Changing a nanobody against the antidote protein VapI

The target is the plasmid maintenance system antidote protein VapI from Micrococcales, possibly a single domain of it: MPNRNGSTLLDRTVAGEVRAEIARHRDVSVSHIAEALDIRRATLSARLNGHVPFSPSLLSDVAQLLGTSASALTARAEALIANSDRASA

The starting binder is a nanobody (VHH) of 116 residues: EVQLVESGGGQVETGGSLRLSCQASGSSSNIGMLAWFRQRPGKEREFVATILTSNGRTTYGSSVKGRFTISRDNAKSTVYLQMNSLKPEDTAVYYCYANNDTGNSWGQGTQVTVSS

The two are predicted to dock like this:
């Protein structure tokens, strides 16, 4: 269900997985990622905070910079949601 | 673990060119990203260039755009940085950077010195 900014639970969970991945790379900051992608830091931060969904292309670019893939991050997010649904049921 | 070896650094006069190479070894097909960073004297490490494997798009730091070109040779696991129109402010240690599913790796760095 989207929030006021149009983000769904999946979108917010994907953002969480991207944040977790950035935290594993102490040498690479949000500012470095934004510069590497030729986008404003504020644009990237809005996606990382879950306020705006990552587009598939932006997610792919960020994931590559972090040594992973959009498909891997999305799969992790979907697994987290599926486990939460089972626990709620 | 990915091991990265840079080469091609050296001294050059303002306006000159250099080509850096970075060869990745000890890694399989799991390298996610190859990029160049640099550390200028007295400054923090900064982004220079990357090439994205998903679509081949190249991206550059604002201070080098139009002068530097990144390219890669997937068959040789090598990434290159062609540096043209060099300026004294390009003087730095240049580092190759890679990420994979086990972590990130940096090369030892190669010194580029641009004299006036």
């Amino acid at each position: 269900m989207p929030n006021r900014n149009g983000s769904t639970l999946l979108d917010r969970t994907v953002a969480g997985e991207v944040r977790a991945e950035i935290a594993r790379h102490r040498d690479v900051s949000v500012s470095h990622i934004a510069e590497a992608l030729d986008i404003r830091r504020a644009t990237l931060s809005a996606r990382l905070n879950g306020h705006v969904p990552f587009s598939p292309s932006l997610l792919s670019d960020v994931a590559q910079l972090l040594g992973t893939s959009a498909s891997a991050l999305t799969a992790r997010a979907e697994a987290l949601i599926a486990n939460s649904d089972r626990a709620s049921a | 673990e990915v091991q990265l070896v840079e080469s091609g650094g050296g001294q050059v006069e303002t306006g000159g060119s250099l080509r850096l190479s970075c060869q990745a070894s000890g890694s399989s097909s799991n390298i996610g990203m190859l990029a160049w960073f640099r550390q200028r004297p007295g400054k923090e490490r900064e982004f220079v260039a990357t090439i994205l494997t998903s679509n081949g798009r190249t991206t550059y730091g604002s201070s080098v755009k139009g002068r530097f070109t990144i390219s890669r040779d997937n068959a040789k696991s090598t990434v290159y940085l062609q540096m043209n129109s060099l300026k004294p402010e390009d003087t730095a240690v240049y580092y190759c950077y890679a990420n994979n599913d086990t972590g990130n790796s940096w090369g030892q760095g190669t010194q580029v010195t641009v004299s006036s």

The site comprises the target's helical residues Glu35 to Leu37, Ser60, Asp61 and Gln64 to Leu66, and its loop residues His25, Asp27, Val28, Asp38 and Gly67 to Ser69. All structures and binding outcomes here come from computation, and none has been measured. Residues are numbered sequentially along each chain, not by an antibody scheme.

Every change is made in the binder, and each design is compared with the incumbent, the best so far. The first incumbent is the starting nanobody, which the model cannot place reliably on VapI.

Problem: With no reliable contacts known for either residue, what does p.Asn30Thr/p.Asn55Ser do in CDR1 and CDR2?

Solution: The design is level by the score, and the incumbent stays. Exchanging these small polar side chains leaves the placement uncertain.

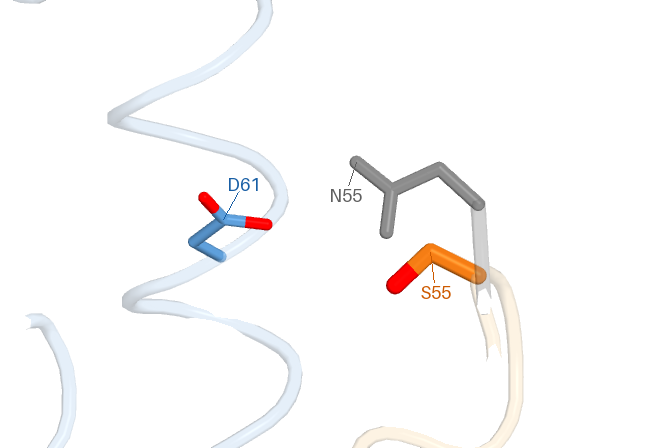
The p.Asn55Ser change near target Asp61, with the old side chain gray, the new one orange and the target blue. Dashes in these pictures mark polar contacts in a single prediction; the text follows the consensus of the predictions, so the two can differ.

Problem: What follows from p.Asn100Ser, which shortens a CDR3 residue with no established partner?

Solution: It is predicted to weaken binding and is dropped. Neither version has a dependable pose, so contacts cannot say why.

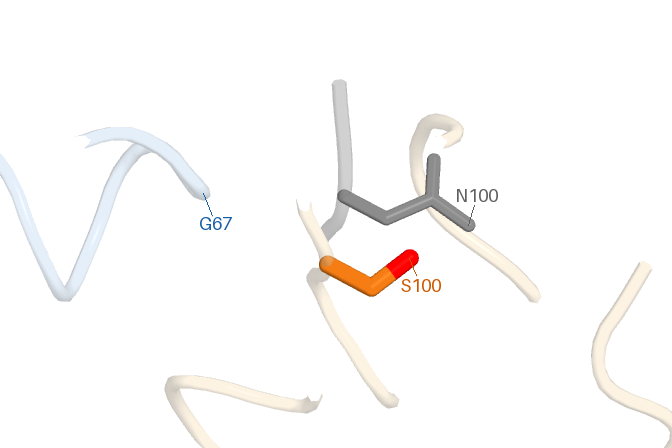
The p.Asn100Ser change with target Gly67.

Problem: CDR2's Ser54 also lacks a known partner. How does the larger, hydrophobic side chain of p.Ser54Leu fare?

Solution: Predicted binding is about the same, and the change is not kept. The binder still has no settled position.

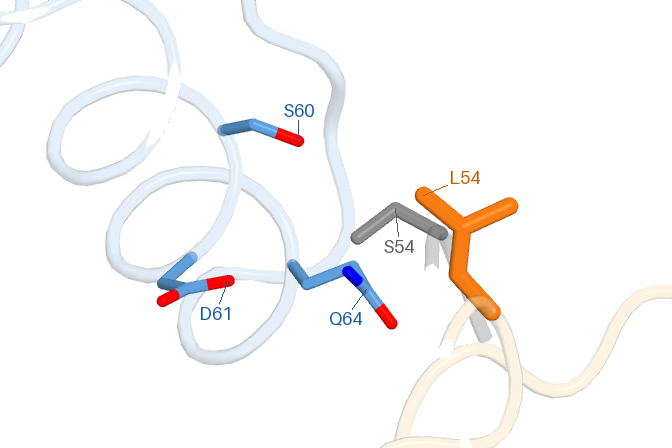
The p.Ser54Leu change with target Ser60, Asp61 and Gln64.

Problem: What happens when p.Met33Lys puts a positive charge in CDR1, where the methionine has no assignable contacts?

Solution: This design is inferior by the score and is set aside. Losing a hydrophobic side chain may matter, but there is no trustworthy pose to show it.

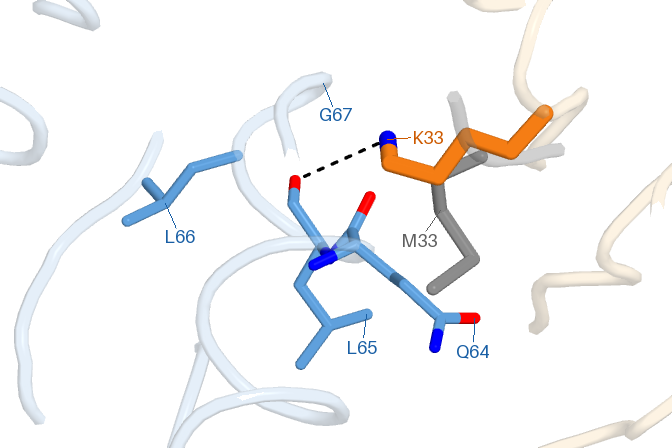
The p.Met33Lys change with target Gln64, Leu65, Leu66 and Gly67.

Problem: How does p.Gly32Thr/p.Asn104Pro fare, replacing a CDR1 and a CDR3 residue whose contacts are unknown?

Solution: The pair is predicted to strengthen binding and becomes the incumbent, now with a confident pose. Thr32 hydrogen-bonds to the backbone of target Gln64 and rests against Gln64 and Gly67, while Pro104 lies against target His25. Both changes restrict backbone motion and may steady the loops, though their shares cannot be separated.

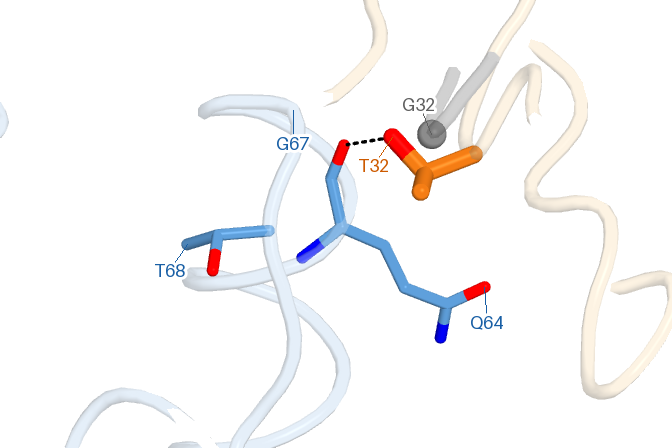
The p.Gly32Thr change with target Gln64, Gly67 and Thr68.

Problem: Binder Asn55 hydrogen-bonds to target Asp61, and Pro104 touches target His25. What comes of p.Asn55Ser/p.Pro104Asn?

Solution: The design is inferior by the score and is discarded. The pose becomes uncertain again. Since Ser55 was tolerated earlier, losing the proline is the likelier cause, although that earlier comparison lacked a reliable pose.

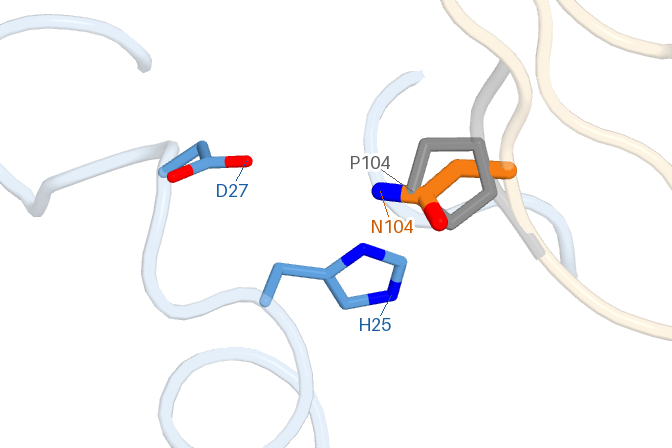
The p.Pro104Asn change with target His25 and Asp27.

Problem: Tyr97, at the base of CDR3, only grazes target Val28. What does the bigger ring of p.Tyr97Trp do?

Solution: It is predicted to weaken binding greatly and is not retained. No dependable pose remains. The original contact is too slight to explain this, but tryptophan may crowd the interface or the binder's own loop.

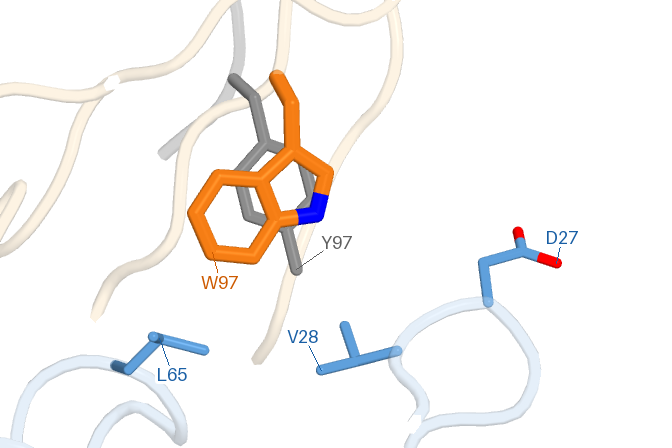
The p.Tyr97Trp change with target Asp27, Val28 and Leu65.

Problem: CDR2's Leu52 nestles against target Asp61, Gln64 and Leu65, and Pro104 against His25. What is the effect of p.Leu52Glu/p.Pro104Arg?

Solution: By the score the design is far inferior, so the incumbent stands. The model can no longer place the binder with confidence. Glutamate would bring negative charge beside Asp61 and hydrophobic Leu65, while arginine removes proline's rigidity. Either or both could be responsible.

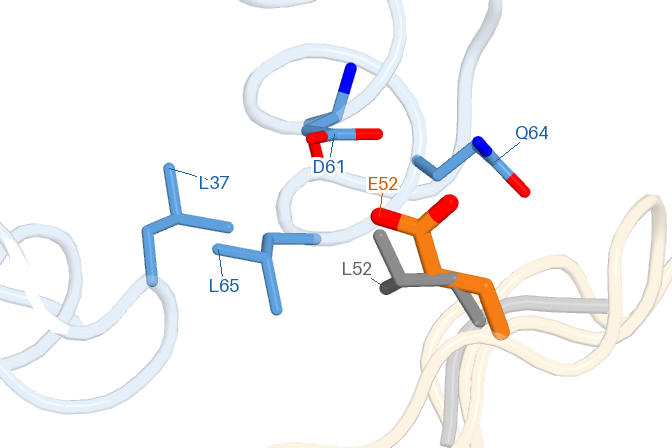
The p.Leu52Glu variant laid onto the earlier design's pose, with target Leu37, Asp61, Gln64 and Leu65.

Problem: CDR3's Asn99 hydrogen-bonds to target His25 and the backbone of Leu65, and touches Gly67. How does p.Asn99Tyr compare?

Solution: The change is predicted to weaken binding sharply and is dropped. The pose loses its certainty. A compact amide can serve two nearby hydrogen-bond partners, an arrangement that bulky tyrosine probably cannot reproduce.

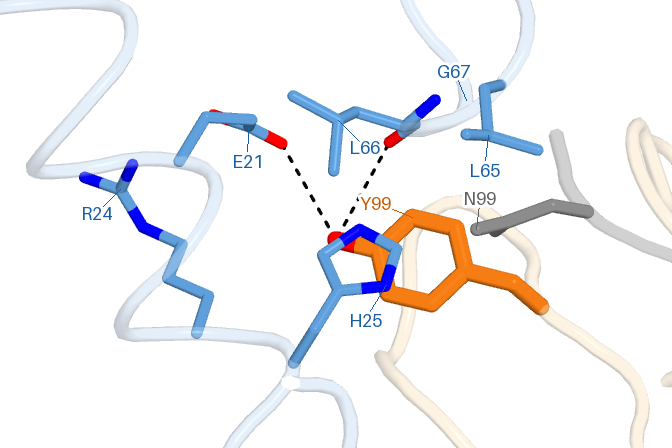
The p.Asn99Tyr change with target Glu21, Arg24, His25, Leu65, Leu66 and Gly67.

Problem: Asp101 in CDR3 shares a backbone-to-backbone hydrogen bond with target Gly67. What does p.Asp101Tyr bring?

Solution: The design is superior by the score and takes over as incumbent. Tyr101 keeps the same bond, so the contacts do not explain the gain. Removing a negative charge near a site rich in acidic residues may help.

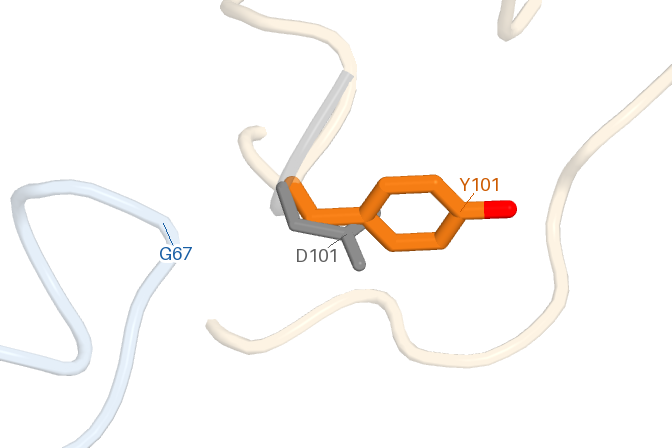
The p.Asp101Tyr change with target Gly67.

Problem: Ser54 now hydrogen-bonds to target Gln64 through both backbone and side chain. What does p.Ser54Leu do in this setting?

Solution: It is predicted to strengthen binding and is carried forward. Leu54 keeps the backbone bond and trades the other for packing against Gln64. The same change was neutral in the starting nanobody, which suggests that this packing pays only once the binder is well seated.

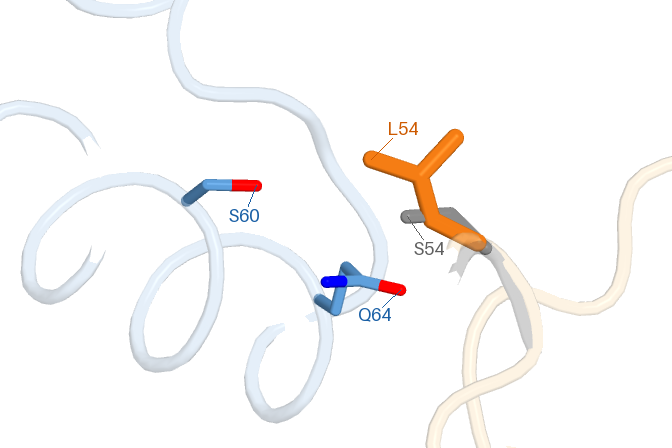
The p.Ser54Leu change with target Ser60 and Gln64.

Problem: Neighbouring Thr53 makes only marginal contact with target Gln64. What results from p.Thr53Phe?

Solution: This design is superior by the score and becomes the incumbent. The backbone of Phe53 hydrogen-bonds to Gln64, and binder Thr59 gains contact with target Asp38. The ring itself shows no packing on the target, so it may act by adjusting the shape of CDR2.

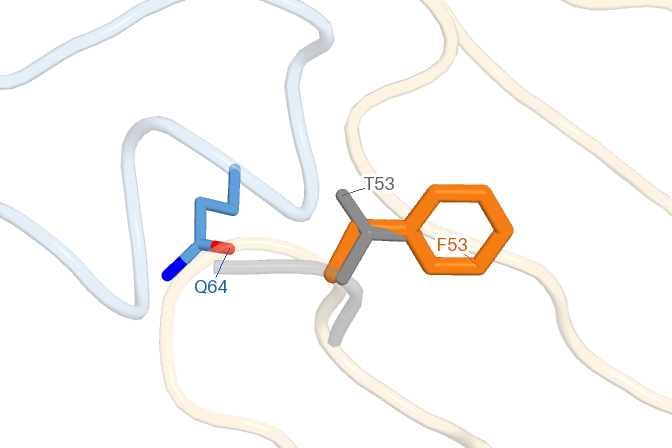
The p.Thr53Phe change with target Gln64.

Problem: CDR1's Leu34 has no lasting target contact, and Asn100 just brushes target Gly67. How does p.Leu34Val/p.Asn100Ser fare?

Solution: The smaller pair is predicted to strengthen binding, and both changes are kept. Their contacts are unchanged and offer no explanation. Ser100 alone was unfavorable in the starting nanobody, so either its effect depends on context or Val34 outweighs it.

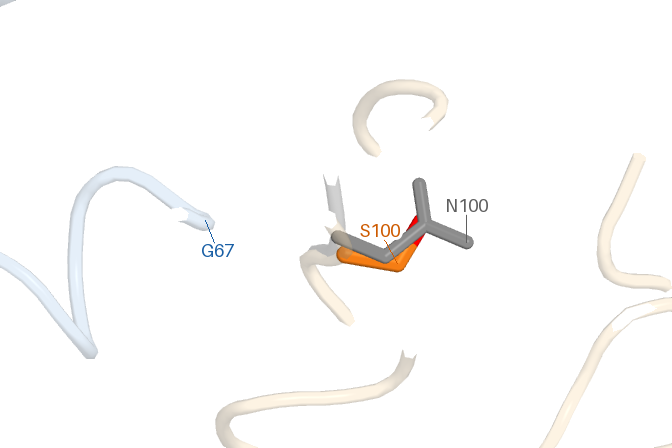
The p.Asn100Ser change with target Gly67.

Problem: Thr32 bonds to the backbone of target Gln64 and touches Gln64 and Gly67. Tyr101 bonds to Gly67 and by now also leans on target Thr68. What does p.Thr32Glu/p.Tyr101Leu do?

Solution: The design is inferior by the score and is not adopted. Glu32 touches Gln64, Gly67 and Thr68 but loses the hydrogen bond, while Leu101 preserves tyrosine's contacts. Binder Asn99 gains a bond to the backbone of target Leu66, but Leu54 no longer packs against Gln64, nor Thr59 against Asp38. Glutamate cannot normally donate a hydrogen bond as threonine does, which makes it a plausible cause, though neither change is tested alone.

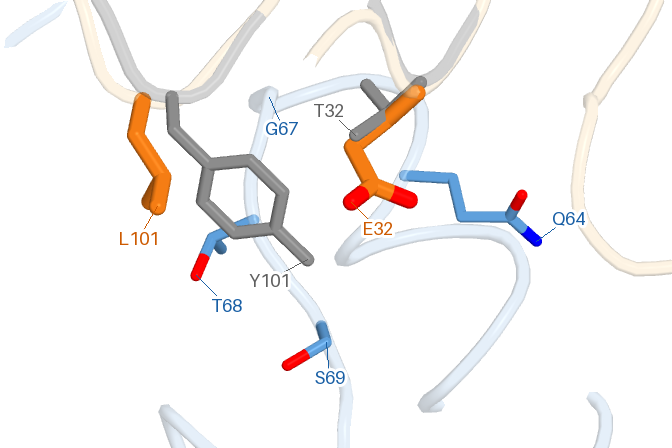
The p.Thr32Glu/p.Tyr101Leu changes with target Gln64, Gly67, Thr68 and Ser69.

Problem: In CDR2, Asn55 bonds to target Asp61, and Thr58 has no persistent partner. What follows from p.Asn55Ser/p.Thr58Lys?

Solution: Predicted binding hardly moves, and the incumbent remains. Ser55 still bonds to Asp61 and adds a bond from its backbone to target Gln64, binder Asn99 gains one to the backbone of target Leu66, and Lys58 finds no steady contact. Additional hydrogen bonds need not improve a design, perhaps because they replace bonds to water.

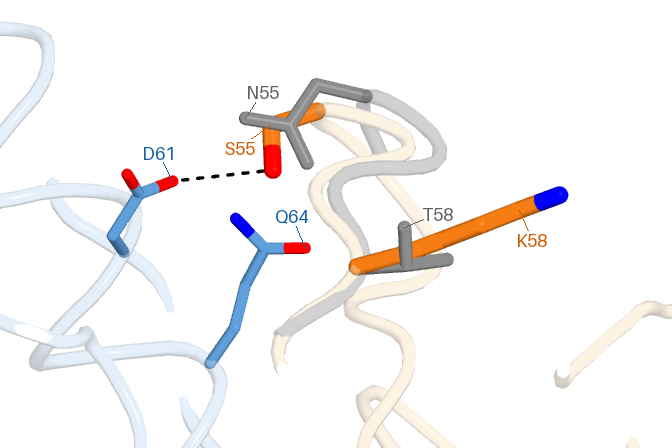
The p.Asn55Ser/p.Thr58Lys changes with target Asp61 and Gln64.

Problem: CDR2's Arg57 forms a salt bridge with target Asp61, touches target Leu37 and bonds to its backbone. What is the effect of p.Arg57Lys?

Solution: The two designs are about equal by the score, and arginine stays. Lys57 keeps the salt bridge but loses the Leu37 contacts, suggesting that charge matters more here than arginine's particular shape.

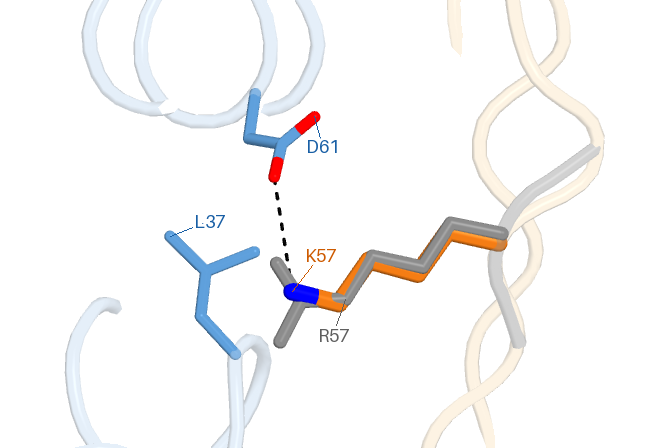
The p.Arg57Lys change with target Leu37 and Asp61.

The best design overall carries p.Gly32Thr/p.Leu34Val/p.Thr53Phe/p.Ser54Leu/p.Asn100Ser/p.Asp101Tyr/p.Asn104Pro. It has a confidently modelled interface and is far superior to the start by the score.

Its sequence is: EVQLVESGGGQVETGGSLRLSCQASGSSSNITMVAWFRQRPGKEREFVATILFLNGRTTYGSSVKGRFTISRDNAKSTVYLQMNSLKPEDTAVYYCYANSYTGPSWGQGTQVTVSS

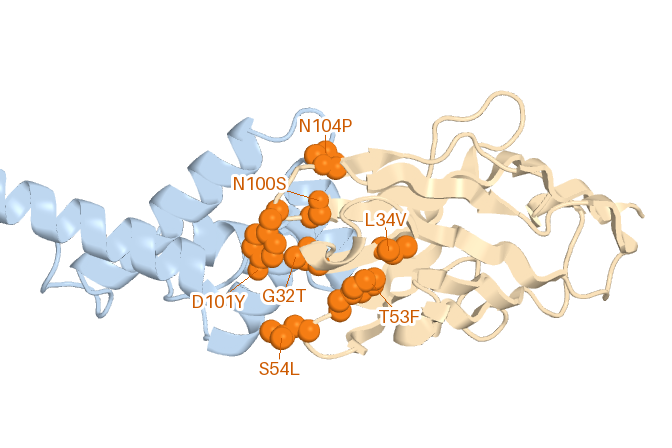
The final complex, with the target pale blue, the binder pale orange and side chains that differ from the start as orange spheres.

What does VapI want from a binder? The predictions favor surrounding target Gln64 and Leu65 with hydrophobic side chains at binder positions 33, 52 and 54, supported by backbone hydrogen bonds to Gln64 from Phe53 and Leu54. They favor a small hydrogen-bond donor such as Thr32, and compact Asn99 to link target His25 and the Leu65 backbone. Binder position 101 meets target Gly67 through its backbone, with tyrosine preferred to aspartate. Target Asp61 suits a small polar residue at binder position 55 and a positive one at 57.

At the edges, binder Phe47, Thr50 and Thr59 cover the target stretch from Glu35 to Asp38, and binder Trp106 bonds to target Asp27, though none of these is varied. Pro104 appears worth keeping, perhaps for loop shape, since its His25 contact is not among those of the final model.

The predictions disfavor larger rings at binder positions 97 and 99, and lysine at 33. They also caution against glutamate at 32 or 52 and against replacing Pro104, although that evidence comes only from paired changes.